# Side-chain preferences of a minibinder against a STAS domain-containing protein

The target is a STAS domain-containing protein from Sphingomonadaceae.

Target sequence: MSVTIGQDRIILTGAATVEDAERLLAALLDHPTHVIDVSSLVRAHLAVVQLLHAAGRPLSGVPQDNFLREVVLGPLMNP

Starting minibinder sequence: PHNLKEALKMVTKKDIEKVKKEAKKIIKKAKEQGKTELAELIEDLLDDMKFQIAILYVSGKSPQIDVNLMKKMLN

The predicted pose of the binder on its target:
Amino acid sequence: MSVTIGQDRIILTGAATVEDAERLLAALLDHPTHVIDVSSLVRAHLAVVQLLHAAGRPLSGVPQDNFLREVVLGPLMNP
Amino acid sequence: PHNLKEALKMVTKKDIEKVKKEAKKIIKKAKEQGKTELAELIEDLLDDMKFQIAILYVSGKSPQIDVNLMKKMLN
Repeated sequence: MSVTIGQDRIILTGAATVEDAERLLAALLDHPTHVIDVSSLVRAHLAVVQLLHAAGRPLSGVPQDNFLREVVLGPLMNP
Repeated sequence: PHNLKEALKMVTKKDIEKVKKEAKKIIKKAKEQGKTELAELIEDLLDDMKFQIAILYVSGKSPQIDVNLMKKMLN
């Protein structure tokens, strides 16, 4: 997975692994007002999902994968 | 804690056991409902429990957040 720092967002791309959760955590701490763009996220380890939930940031975009969109991220996008 | 190294020191065996017990219940229910992808997602948690809980502590949250989210994904 790639964690990219944009002007107003943290961009998650590809398949997130447990090691990527540490990179995401660092990005969240360094950029306290950035939203998280999940439009290019393909897969996420539960550690990454839990971090997204714990951070409480607005999510931007909609992932294409049905399971990721509806089951994994659904609770975060539709509280 | 302000970093992952400090947070890892805060994770207790009690924290791990609580989340593990609830995760196993939800894995069983997910398999019974034919939700194989969900069961696999949660099973990955069991391999990295200490690390995952430490991430929650850096975020100012508790292991109960893991339990609540897993329950939401099952429903």

Every structure and change in binding described here is a computed prediction, not a measurement.

## 1. Mutant F51D

Computed against the starting design, which is the first baseline, F51D is negative for binding. The mutation replaces an aromatic ring in binder helix 4 with a short, charged side chain. Neither design can be placed reliably on the target, so the loss of nonpolar surface is only a possible explanation.

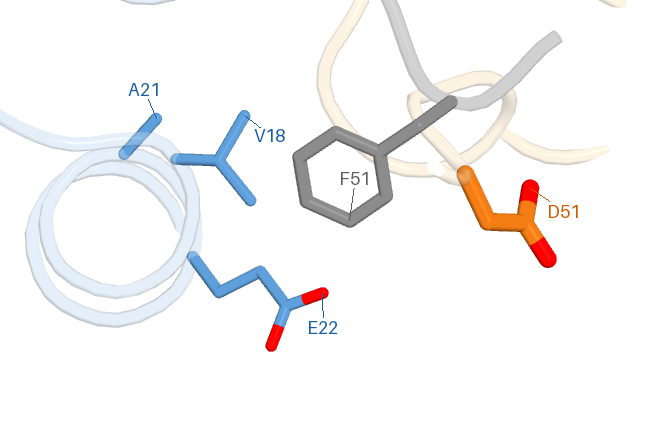
Binder mutation F51D, with the old side chain in gray, the new one in orange and target residues V18, A21 and E22 in blue. Only one of the repeated predictions is pictured each time, with dashes for its possible hydrogen bonds; the text goes by what most predictions agree on, which may be fewer bonds.

## 2. Mutant L56F

With L56F in place, the modelled binder appears to match the baseline. The new ring in helix 4 lies against target Q50 and A54, but the baseline offers no dependable pose for comparison. These contacts bring no evident advantage, and leucine stays.

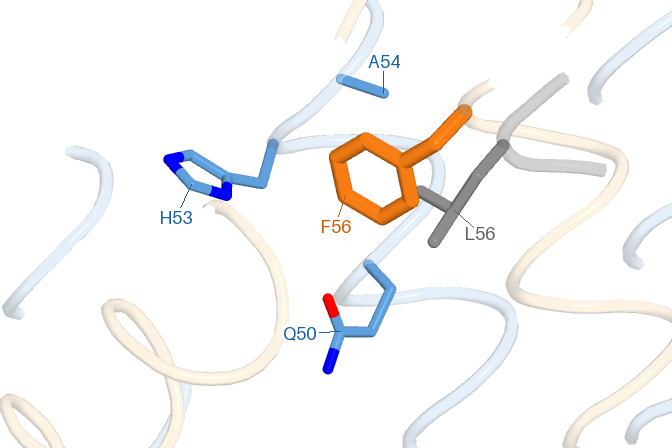
Binder mutation L56F with target Q50, H53 and A54.

## 3. Mutant L41I

If the binder carries L41I, its complex with the target is predicted to form less readily. Isoleucine branches closer to the backbone than leucine and may suit helix 3 less well. With both poses uncertain, no contact explains the result.

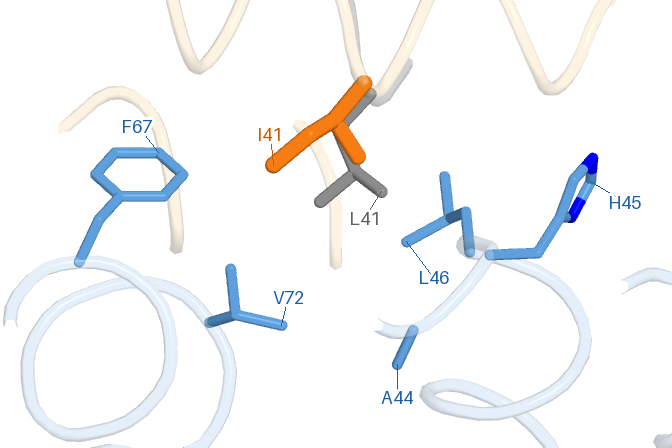
Binder mutation L41I with target H45, L46 and F67.

## 4. Mutant L56E

Relative to the baseline, the prediction for L56E is worse. Neither binder has a well-defined position on the target. Since leucine and phenylalanine perform alike at this helix 4 site, the negative charge may be what it tolerates poorly.

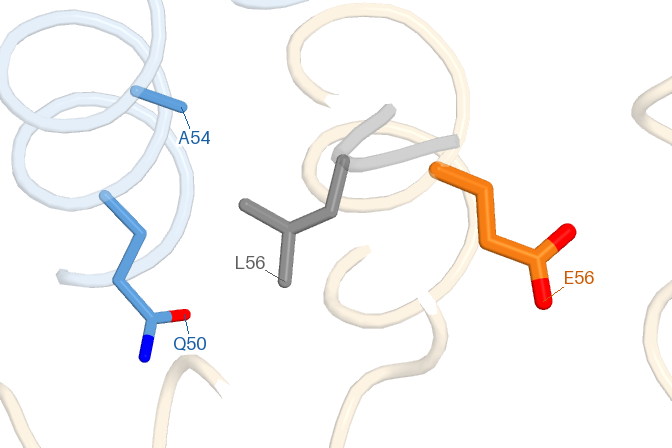
Binder mutation L56E with target Q50 and A54.

## 5. Mutant M70Q/K72M

Together, M70Q and K72M render the binder less potent in the prediction. One makes a nonpolar position in helix 5 polar, and the other removes a positive charge nearby. The binding geometry remains unresolved, and the two effects cannot be separated.

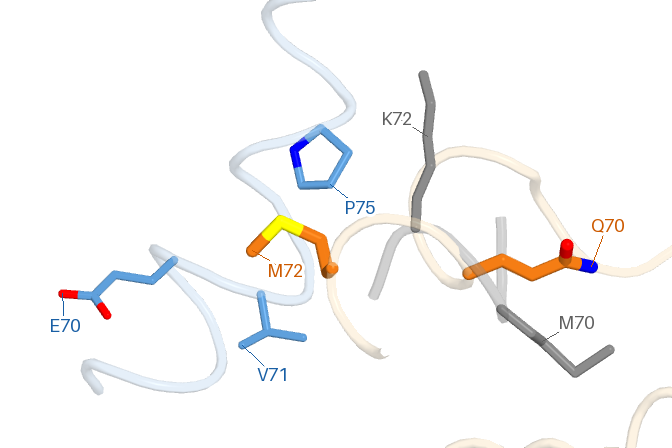
Binder mutations M70Q and K72M with target E70, V71 and P75, the old binder superimposed on the new pose.

## 6. Mutant L45S

Once L45S is made, the binder is expected to grip the target far more tightly than the baseline does. The previously uncertain complex now has a defined pose, with the serine in helix 3 resting against target L46. A small side chain plausibly allows a close approach that leucine hinders. This mutant becomes the baseline.

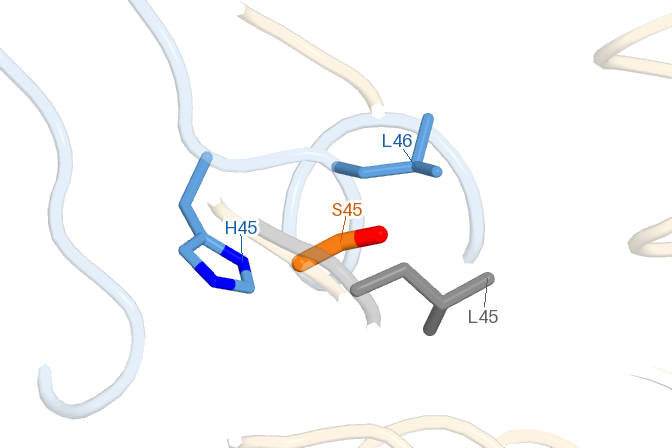
Binder mutation L45S with target H45 and L46.

## 7. Mutant I65F

The computed effect of I65F on binding is strongly positive. In helix 5, isoleucine only grazes target Q50, whereas phenylalanine lies against target H53 and A54, probably covering helical surface that the smaller residue cannot reach.

Target Q50 also changes partners. It loses its packing and hydrogen bonds with binder D66, while gaining contact with binder L56 and a hydrogen bond to the backbone of binder Q52. I65F is carried forward.

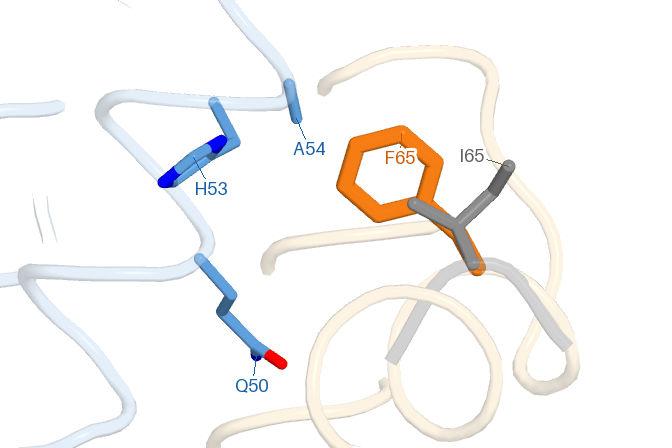
Binder mutation I65F with target Q50, H53 and A54.

## 8. Mutant F51Y/D66A

With F51Y and D66A in place, predicted binding stays level with the baseline. Binder F51 sits against target V18 and E22, which tyrosine only brushes. In helix 5, D66 has marginal contact with target L46 and Q50, and alanine keeps only the latter. Binder Q52 gains a hydrogen bond to target Q50, perhaps offsetting the looser packing. Neither mutation is kept.

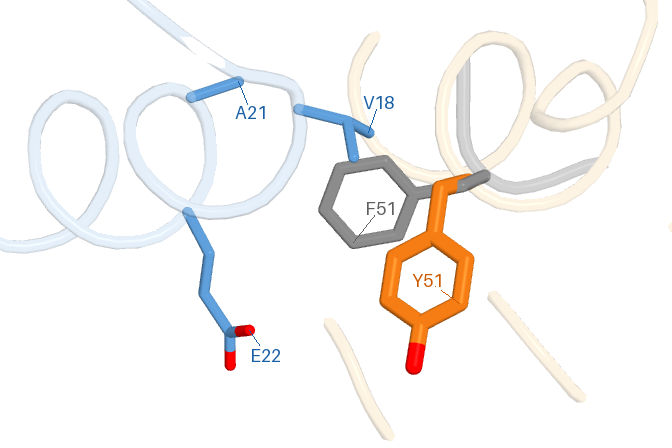
Binder mutation F51Y with target V18, A21 and E22.

## 9. Mutant I53E

If the binder undergoes I53E, the complex is expected to form far less readily. The isoleucine in helix 4 makes only glancing contact with target Q50, yet the mutant loses its reliable pose. Direct contacts do not explain so large an effect. Isoleucine may support the binder's own fold, or a charge may be costly this near the interface.

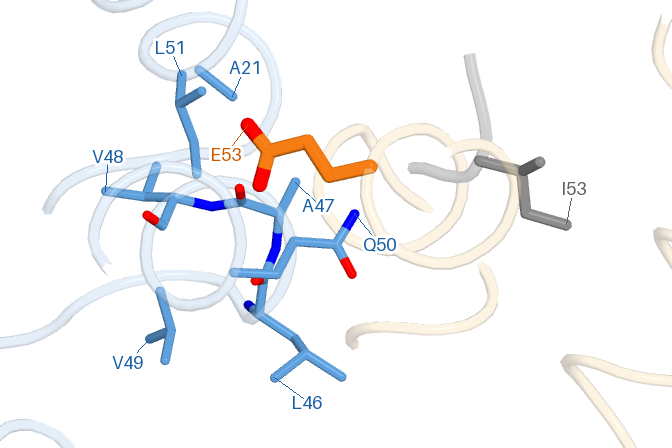
Binder mutation I53E, superimposed on the earlier pose, with target A21 and L46 through L51.

## 10. Mutant I55Q/D66L

Taking the baseline as reference, I55Q with D66L gives better predicted binding. In helix 4, I55 contacts target A21 and L51. Glutamine keeps the L51 contact and forms a hydrogen bond to the backbone of target A47, while binder F51 takes over the contact with A21.

At binder position 66, leucine settles against target L46 and Q50, which aspartate hardly reaches. Both the new bond and the added packing could contribute, and neither is isolated. The pair joins the baseline.

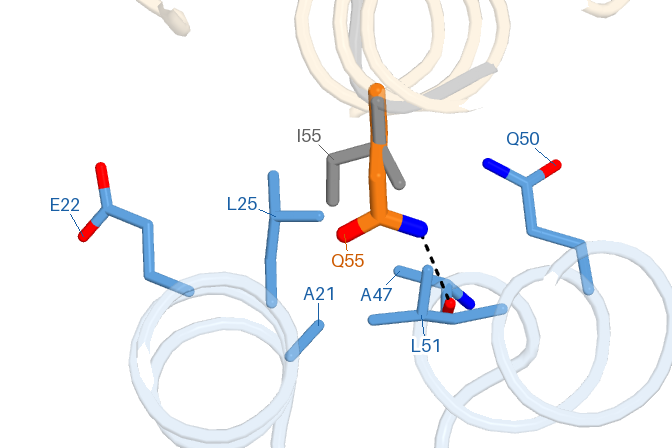
Binder mutation I55Q with target A21, A47 and L51.

## 11. Mutant L69Q

L69Q renders the modelled binder less potent. Leucine in helix 5 spans target V49, Q50 and H53. Glutamine retains the last two and adds a hydrogen bond to H53, but loses V49. The polar bond apparently fails to repay the lost hydrophobic contact, and leucine remains.

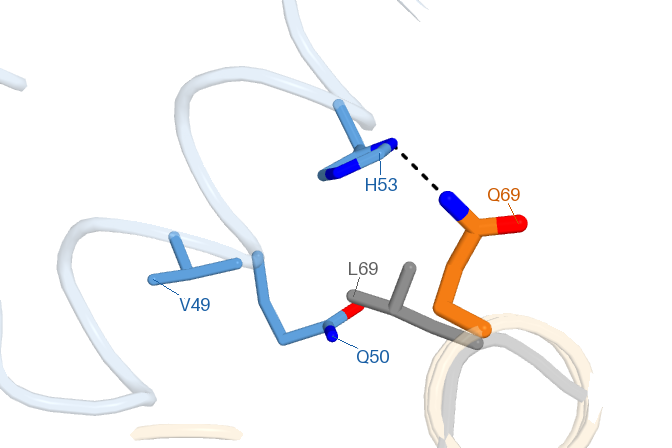
Binder mutation L69Q with target V49, Q50 and H53.

## 12. Mutant Q52Y

Once Q52Y is made, the predicted grip on the target is far looser than the baseline's. Tyrosine preserves this helix 4 position's packing and hydrogen bonds with target A47 and Q50, and also reaches target L46. Elsewhere, however, binder D48 and F51 both lose contact with target V18, and D48 loses its hydrogen bond to target H45. The bulky ring seems to be accommodated at its neighbours' expense.

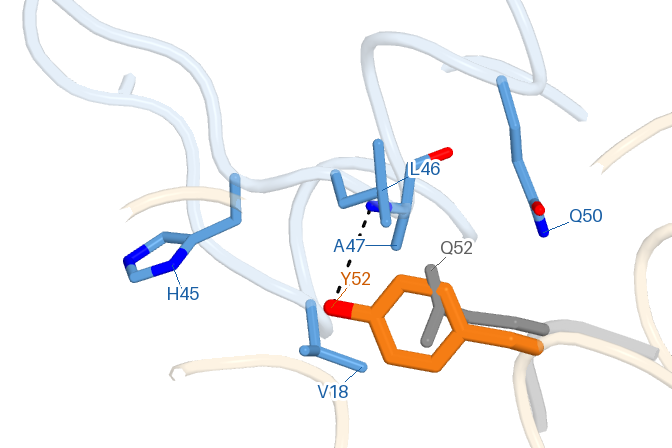
Binder mutation Q52Y with target V18, H45, L46, A47 and Q50.

## 13. Mutant K61R

Computed against the baseline, K61R is essentially neutral for binding. Either side chain in this binder loop leans on target A54. Arginine adds a hydrogen bond to that residue's backbone, while binder Q52 loses its packing against target Q50. The changes may cancel, and lysine is retained.

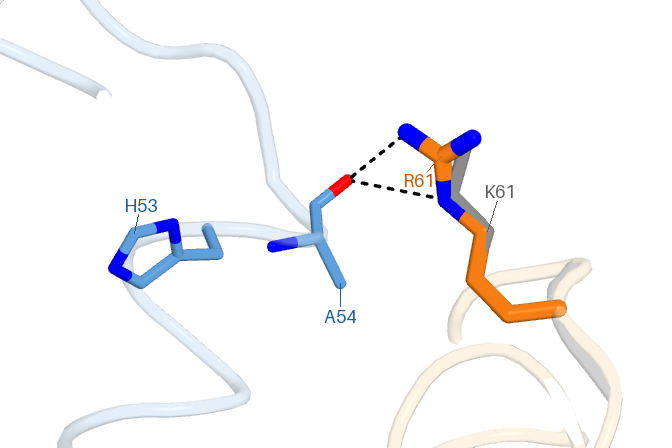
Binder mutation K61R with target H53 and A54.

## 14. Mutant L56Y

With L56Y in place, the binder is predicted to fall far short of the baseline. Leucine contacts target Q50, while tyrosine extends to target H53 and A54 as well and hydrogen-bonds to H53. The backbone of binder D44 gains a bond to target H45, and binder E37 moves away from the like-charged target D65.

Against these apparent gains, binder F65 loses its contact with target A54. The two rings may compete for one surface, which would fit the tolerance of L56F before F65 is present.

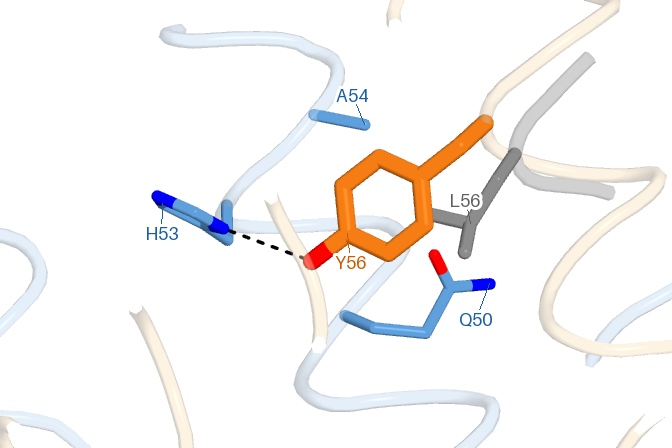
Binder mutation L56Y with target Q50, H53 and A54.

## 15. Mutant E37V/S45N

If the binder takes both E37V and S45N in helix 3, the modelled complex forms far less readily. Valine keeps glutamate's contact with target F67 and removes the negative charge near target D65. Asparagine keeps serine's contact with target L46, reaches target H45, and hydrogen-bonds to both H45 and the L46 backbone.

Meanwhile, binder D48 loses contact with target V18, and binder Q55 loses its bond to target A47. Crowding at position 45 is a plausible cause, although the pair does not isolate it.

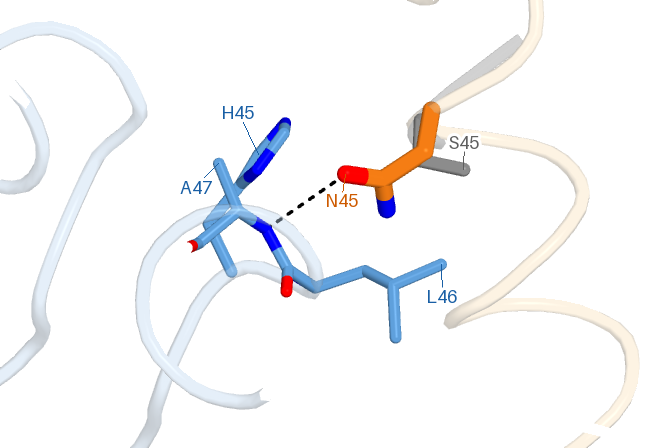
Binder mutation S45N with target H45, L46 and A47.

## 16. Mutant D44L

The prediction for D44L is about equivalent to that for the baseline. Aspartate and leucine in helix 3 both merely skim target H45, suggesting that this position is too peripheral for its chemistry to matter much. Aspartate stays.

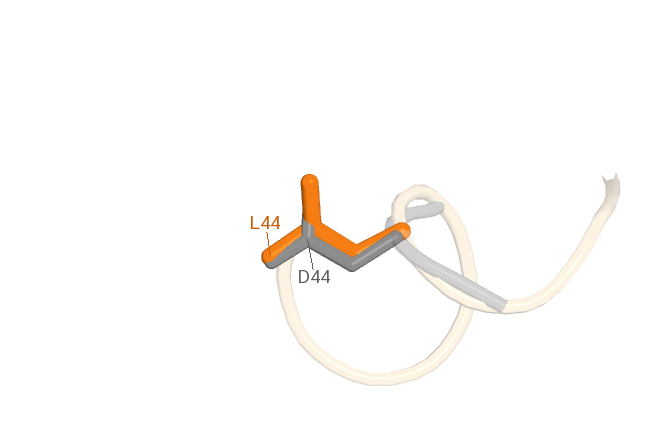
Binder mutation D44L, with no target residue near enough to be drawn.

## 17. Mutant E37N

E37N leaves the binder's predicted potency about unchanged and is not adopted. Asparagine preserves the contact with target F67 while removing the like charge near target D65. That repulsion therefore seems to cost little, and glutamate itself appears dispensable.

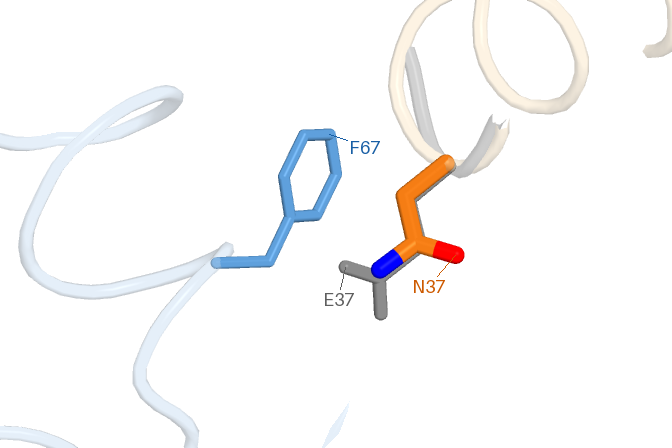
Binder mutation E37N with target F67.

## 18. Mutant S45L

Once S45L restores the starting residue, the binder is expected to hold the target far more loosely. Leucine, like serine, contacts target L46, but binder D48 loses its hydrogen bond to target H45 and binder F51 loses contact with target A21. A new bond from binder Q52 to target Q50 does not compensate, nor does the separation of binder E37 from target D65. The reversal supports the inference that bulk here disturbs the surrounding interface.

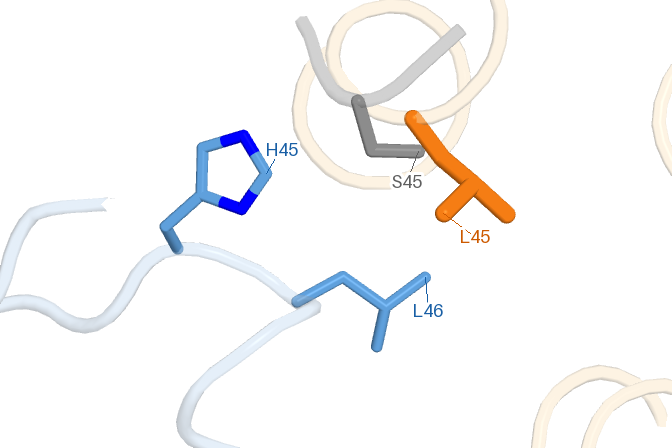
Binder mutation S45L with target H45 and L46.

## 19. Mutant D48E

Computed binding for D48E is about level with the baseline. In this binder loop, glutamate keeps aspartate's contacts with target V18 and H45 but loses the hydrogen bond to H45, and binder L66 loses contact with target Q50. Loss of that bond alone is thus unlikely to explain the large penalties for Q52Y and S45L. Aspartate is retained.

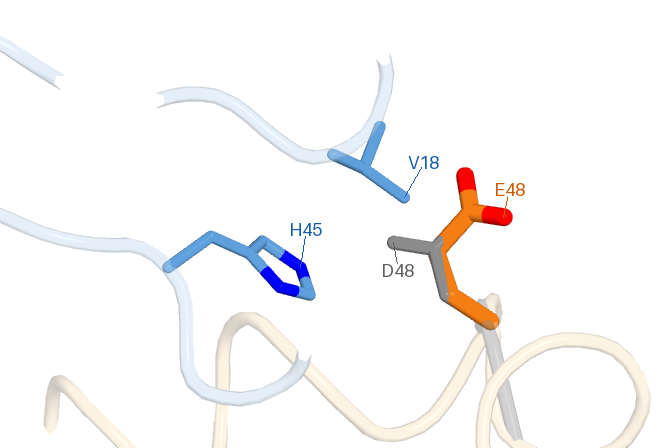
Binder mutation D48E with target V18 and H45.

## The best design and what the predictions favor

The best design is mutant 10, which carries L45S, I55Q, I65F and D66L. It has a confidently modelled interface and far better predicted binding than the start.

Final sequence: PHNLKEALKMVTKKDIEKVKKEAKKIIKKAKEQGKTELAELIEDSLDDMKFQIAQLYVSGKSPQFLVNLMKKMLN

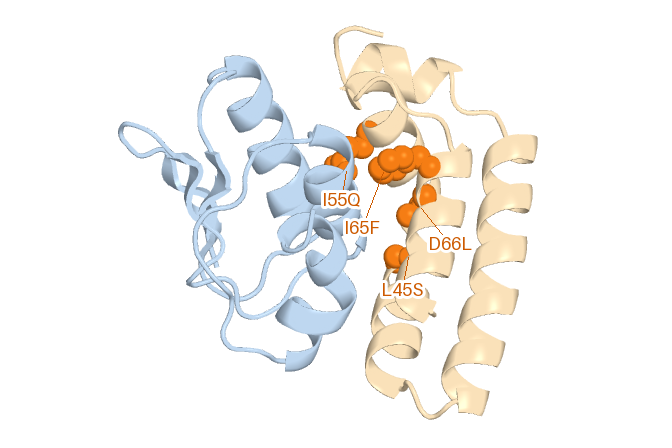
The whole final complex, with the target in pale blue, the binder in pale orange and side chains that differ from the start as orange spheres.

The modelled interface centres on the target stretch from H45 to A54. The clearest preferences are for a small residue, serine, at binder position 45 beside target L46, and for phenylalanine at binder position 65 against target H53 and A54. The predictions also favor leucine at binder position 69, reaching target V49, and glutamine at position 52, bonded to target A47 and Q50. Binder Q55 and L66 are favored as a pair, supplying a hydrogen bond to the target backbone and nonpolar packing.

Around this centre, the predictions support keeping an aromatic ring at binder position 51 near target V18, A21 and E22, leucine at position 41 against target H45, L46 and F67, and nonpolar residues at positions 53 and 56. Binder positions 37, 44, 48 and 61 tolerate the single substitutions tested.

The predictions disfavor acidic residues at binder positions 51, 53 and 56, bulk at position 45, and tyrosine at positions 52 and 56. Extra hydrogen bonds do not by themselves improve predicted binding: the favored side chains fill the available space while leaving their neighbours' packing largely intact.